Biochemist: The target is a glutaredoxin domain-containing protein from Embryophyta: MEDSLGEEQRMAQAMQEIEKLVQENAVVVFSQSRCCMCHVVKRLFCNLGVGPTVHELDERKEGVDMEKALLRLNNTVVLPTVFVGGKLVGGVDAVMAAHVSGNLVPRLKEAGALWL

The starting minibinder is: SPLARRERRARLRREMREYFSIFLDVASEPQDSSSAAFRRALVLEFVRNAAKVLGVRDERWIRRLAERIFRASFDEAMRIIDEFLYEVL

Co-folded model of the target and the binder:
Amino acid sequence: MEDSLGEEQRMAQAMQEIEKLVQENAVVVFSQSRCCMCHVVKRLFCNLGVGPTVHELDERKEGVDMEKALLRLNNTVVLPTVFVGGKLVGGVDAVMAAHVSGNLVPRLKEAGALWL
Amino acid sequence: SPLARRERRARLRREMREYFSIFLDVASEPQDSSSAAFRRALVLEFVRNAAKVLGVRDERWIRRLAERIFRASFDEAMRIIDEFLYEVL
């Protein structure tokens, strides 16, 4: 059985780091380096003229703990996980839905990721 | 207005077409252990996501569309996608 006190500390630290990252950056994408859908989302933002802040969880020491924290937030495992203006958007389907409904660009402007 | 609705549908077609184009470009890139079965599953997953966004619920149609896209060249797949988007939008 894992040390529940140590696990609780790591989870709290991961949640704090996620909160810091999503509050400090207009667009945050939590990703894995070999994920096809993650690459689709990154390309979408670049095509819109937005440079997302990308965190490749398979390339970070704390990535496993952050992935567990994201799973708790979303109740399911789906990468990419996208935040805009510190608020969860979701995965590739949620980004597509927001874009085609005309809701993504205004959220990007409110977050300061797009001018005008 | 009828003109505004037509323009909105045209914009939706272009935006969804862009998503399919991006996906096909990414999925066509060489990957270490990719197989035909793995790529077929990726195509089906993406088509299901797009169908969900567009309100298409016919699973048989979704599976047939995904298979046609999987078997096609890039240019053929984009033509298939254009036909699909025109039909549903």

Structural biologist: Every structure and change in binding here is computed, not measured.

Biochemist: The first candidate carries binder mutations F23->E and N49->L. F23 rests against target C36, M37 and V40, and N49 against target D93. Is it predicted to bind worse than its parent, the starting design?

Structural biologist: Yes, far worse, with no reliable bound arrangement. Burying a charge at position 23 may be costly, but the mutations aren't separated.

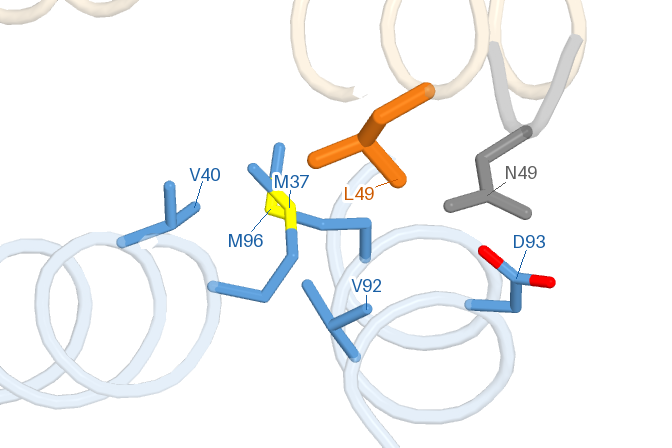
N49->L, with the old side chain gray, the new one orange, and target M37, V40, V92, D93 and M96 blue. Here and below, any dashes link polar atoms that lie close in one sampled model; some don't hold up in repeat predictions, and the text doesn't count them.

Biochemist: Binder L12 touches target V100, and binder F46 meets target M37 and M96. Does L12->W with F46->V enhance predicted affinity?

Structural biologist: No, it's diminished. The tryptophan reaches target S101 and hydrogen-bonds to the V100 backbone, but the valine loses target M96. That lost packing may outweigh the gains.

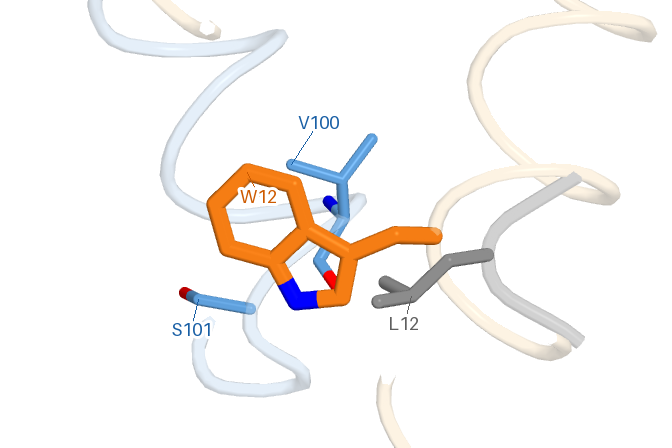
L12->W beside target V100 and S101.

Biochemist: With F23->Y and F46->Y, both rings touching target M37 gain a hydroxyl. Is the binder expected to become less sticky?

Structural biologist: Yes, less sticky. Binder Y23 keeps target V40 but trades C36 and M37 for M96, while binder Y46 keeps only M37. Hydroxyls probably suit this greasy patch poorly.

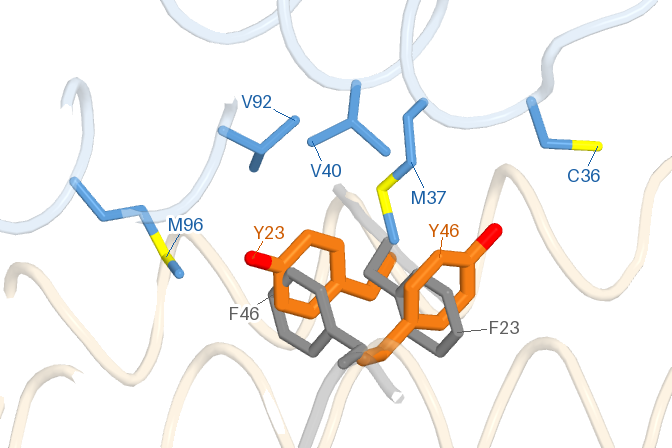
F23->Y and F46->Y among target C36, M37, V40 and M96.

Biochemist: What's the predicted verdict on L12->H, beside target V100, with F46->I, at target M37 and M96?

Structural biologist: Unfavourable, with weaker binding. Histidine still touches target V100, but isoleucine misses M96. Binder F23 and V26 also lose target C36 and H39, respectively. A branched side chain may be unable to fill the ring's space.

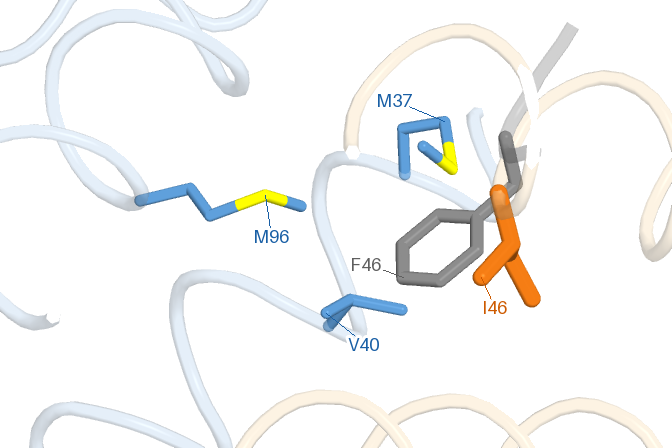
F46->I with target M37, V40 and M96.

Biochemist: E29, in a binder loop, forms a salt bridge with target R43. Is E29->S worse at binding in the predictions?

Structural biologist: No, they're comparable, and the parent stays. Serine makes no lasting target contact, so the bridge seems dispensable, perhaps because water competes for those charges.

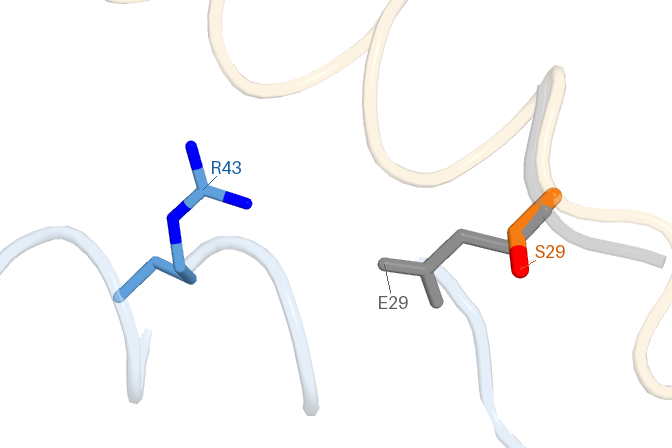
E29->S near target R43.

Biochemist: Does F23->Y alone, at the contact with target C36, M37 and V40, enhance modelled affinity?

Structural biologist: No, it's diminished. Tyrosine retains only target V40, and binder F46 loses target M96. The hydroxyl alone apparently disturbs how both rings sit.

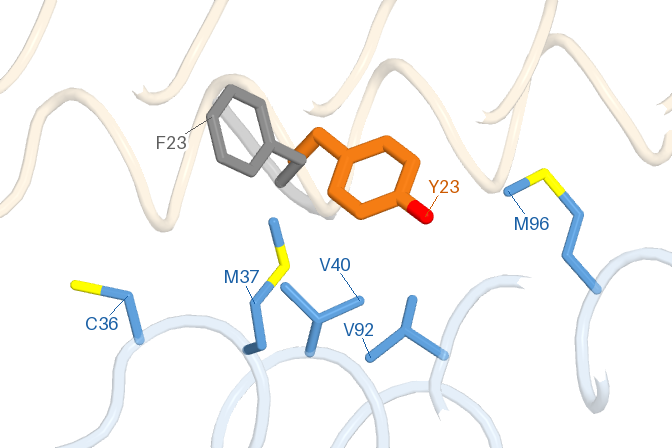
F23->Y facing target C36, M37, V40 and M96.

Biochemist: F46->L replaces the ring against target M37 and M96 with another hydrophobic group. Is the binder predicted to become less sticky?

Structural biologist: Yes, far less, and no dependable complex emerges. Position 46 seems to need the ring's shape, though the contacts don't explain why this fares worse than the valine and isoleucine candidates.

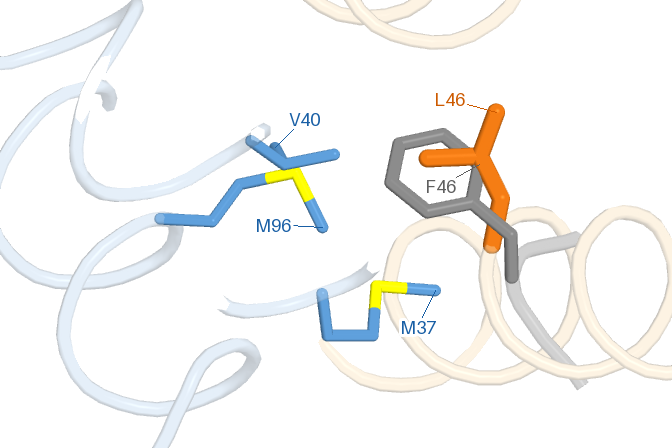
F46->L beside target M37, V40 and M96.

Biochemist: Y19, in the binder's first helix, lies against target L44, M96 and H99 and hydrogen-bonds to the V95 backbone. What's the verdict on Y19->G?

Structural biologist: Unfavourable, with weaker predicted binding. Glycine holds none of those contacts. It probably leaves a cavity, and may loosen the helix too.

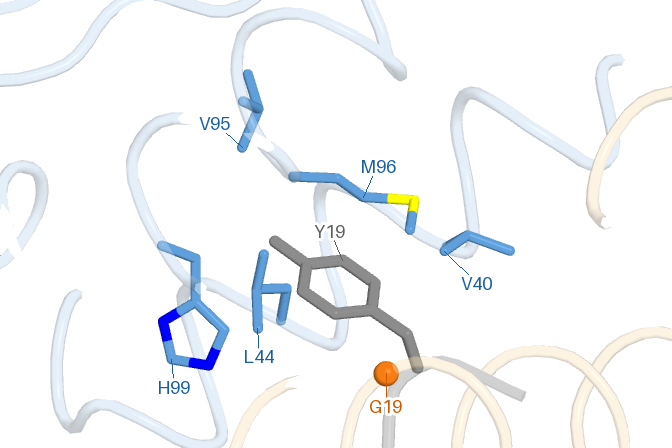
Y19->G with target L44, V95, M96 and H99.

Biochemist: Binder E15 touches target V100, while binder I22 nestles among target V40, R43 and L44. Is E15->S with I22->E predicted to bind worse?

Structural biologist: Yes, worse. Serine keeps target V100, and the new glutamate forms a salt bridge with target R43 and a hydrogen bond to N47. Those polar links may not repay the lost hydrophobic packing.

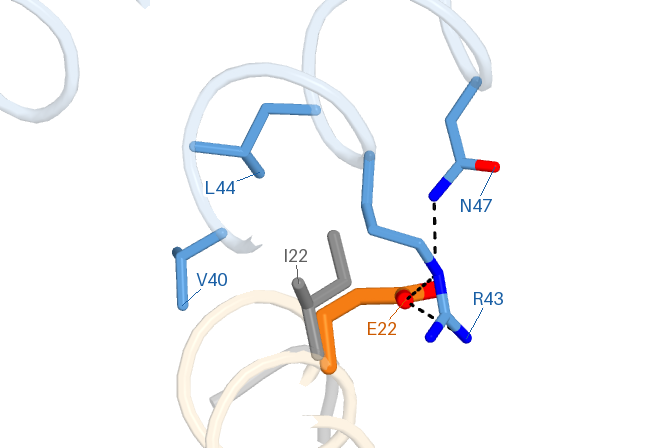
I22->E among target V40, R43, L44 and N47.

Biochemist: Binder D25 also pairs with the charge of target R43. Does D25->A enhance computed affinity?

Structural biologist: No, it's comparable, so it isn't kept. Alanine only grazes target R43, suggesting that this bridge also contributes little.

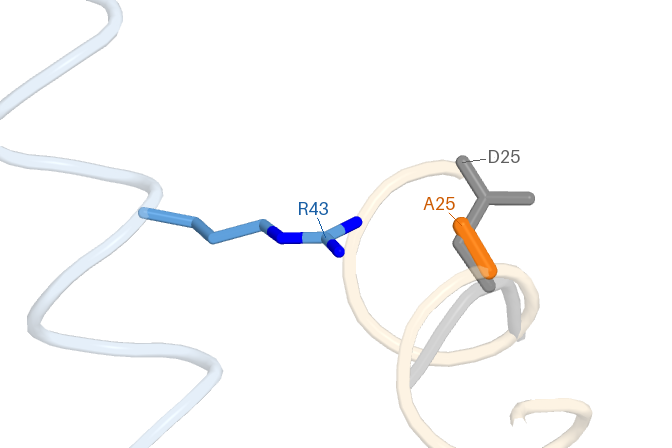
D25->A near target R43.

Biochemist: Binder E15 contacts target V100, and binder A50 just brushes target M96. With E15->L and A50->R, is the binder expected to become less sticky?

Structural biologist: Yes, much less, with no trustworthy placement on the target. Arginine may crowd the hydrophobic core, but I can't separate its effect from the leucine's.

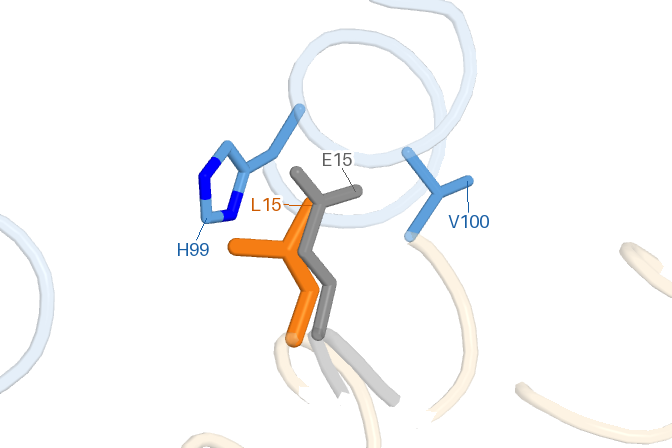
E15->L, laid onto the parent's pose, beside target H99 and V100.

Biochemist: What's the verdict on E15->Q, at target V100, with V26->N, where valine touches target H39 and V40?

Structural biologist: Neutral. Predicted binding is about unchanged, and the parent stays. Glutamine adds target H99, while asparagine loses target V40, which binder F46 picks up. The gains and losses may cancel.

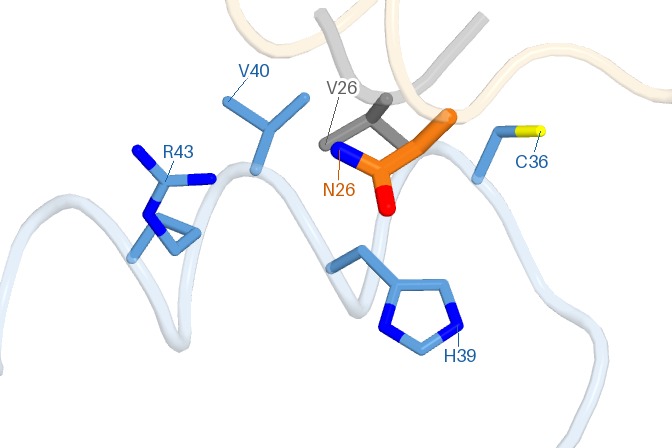
V26->N with target C36, H39, V40 and R43.

Biochemist: L12->E and E15->R change first-helix residues that both lean on target V100. Is this candidate predicted to bind worse than the parent?

Structural biologist: No, it's far better, and becomes the parent. Both positions keep target V100, while arginine adds target H99 and a hydrogen bond to the V100 backbone. Binder E18 also hydrogen-bonds to target H99, and binder A50 meets target M96, though binder D25 loses its bridge. Arginine's reach and charge plausibly suit the end of this target helix, but neither mutation appears alone.

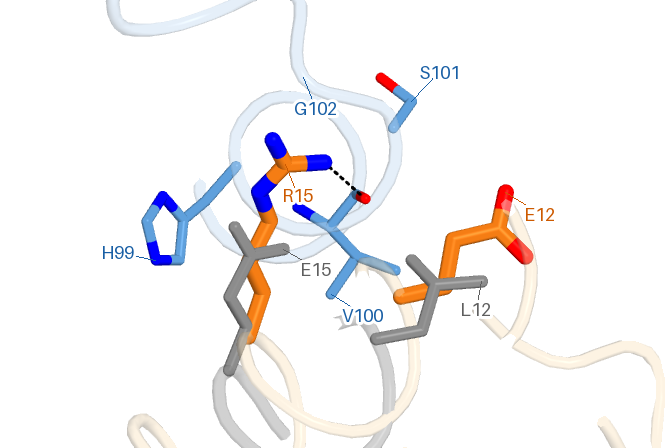
L12->E and E15->R beside target H99, V100, S101 and G102.

Biochemist: V53, in the binder's third helix, sits on target M96 and A97. Does V53->A enhance predicted affinity over this new parent?

Structural biologist: No, it's diminished. Alanine touches both, plus target D93, so the contacts alone don't explain it. The smaller side chain may fill the space less snugly.

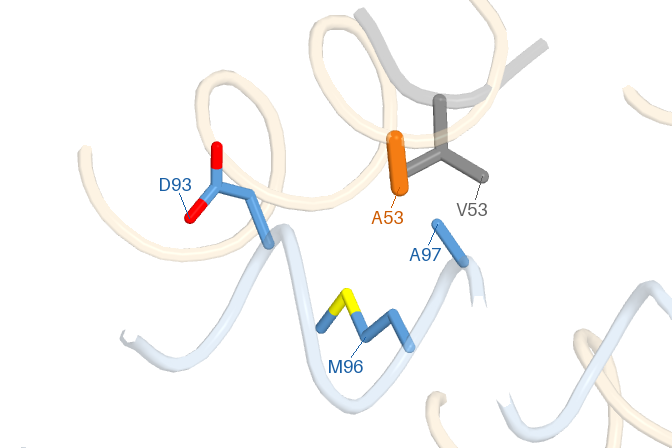
V53->A with target D93, M96 and A97.

Biochemist: D32, in the binder's second helix, has no persistent target contact. With D32->F, is the binder expected to become less sticky?

Structural biologist: No, it becomes stickier, and this candidate is now the parent. The ring lies against target R34, C35, C36 and H39, probably burying surface that the short, charged aspartate leaves uncovered.

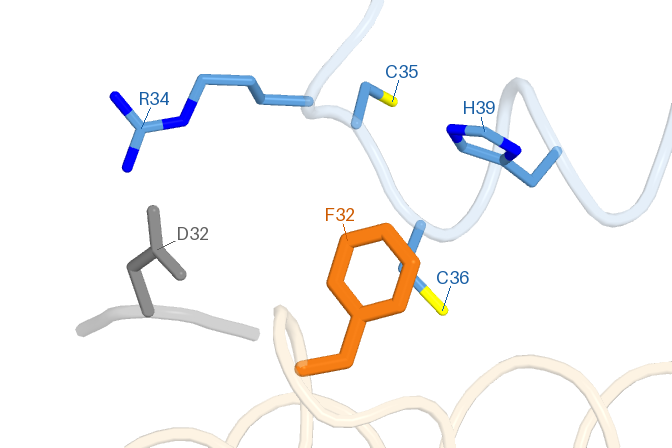
D32->F, with the old binder laid onto the new pose, beside target R34, C35, C36 and H39.

Biochemist: In this parent, F23 touches target C36, M37 and V40, and V53 touches target D93, M96 and A97. What's the verdict on F23->R with V53->Y?

Structural biologist: Unfavourable, with far weaker predicted binding. Arginine keeps only target V40. Tyrosine keeps target A97 but shifts to V100 and a hydrogen bond with the S101 backbone. Binder F46 loses target M96, and binder K52 loses its salt bridge to target D93. Added charge and bulk may together unsettle the core.

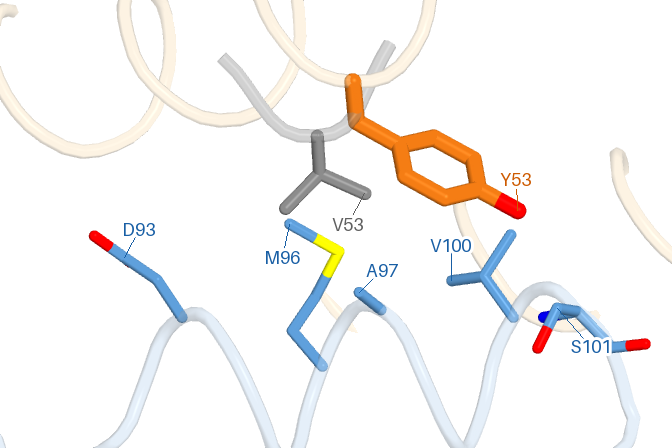
V53->Y among target D93, M96, A97, V100 and S101.

Biochemist: Which candidate ranks best overall?

Structural biologist: The one carrying L12->E, E15->R and D32->F, predicted to bind far better than the start: SPLARRERRARERRRMREYFSIFLDVASEPQFSSSAAFRRALVLEFVRNAAKVLGVRDERWIRRLAERIFRASFDEAMRIIDEFLYEVL

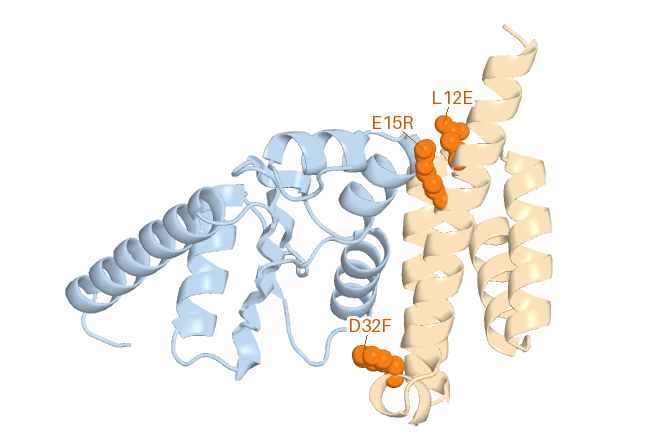
The final complex, with the target pale blue, the binder pale orange, and side chains that differ from the start as orange spheres.

Biochemist: What does this target want from a binder?

Structural biologist: The predictions favor a hydrophobic core over target M37, V40, L44 and M96. On the binder, that means phenylalanines at 23 and 46, tyrosine at 19, valine rather than alanine at 53, and probably a nonpolar residue at 22. Around that core, they favor phenylalanine at 32, reaching target R34 through H39, and glutamate at 12 together with arginine at 15, near target V100.

They disfavor shrinking binder positions 19 or 46, or adding even a hydroxyl at 23. Charges at 23 or 50 also look risky, though that evidence comes from paired mutations. Either salt bridge to target R43 can go with little predicted cost, so close-fitting packing seems to deserve priority over those charge pairs.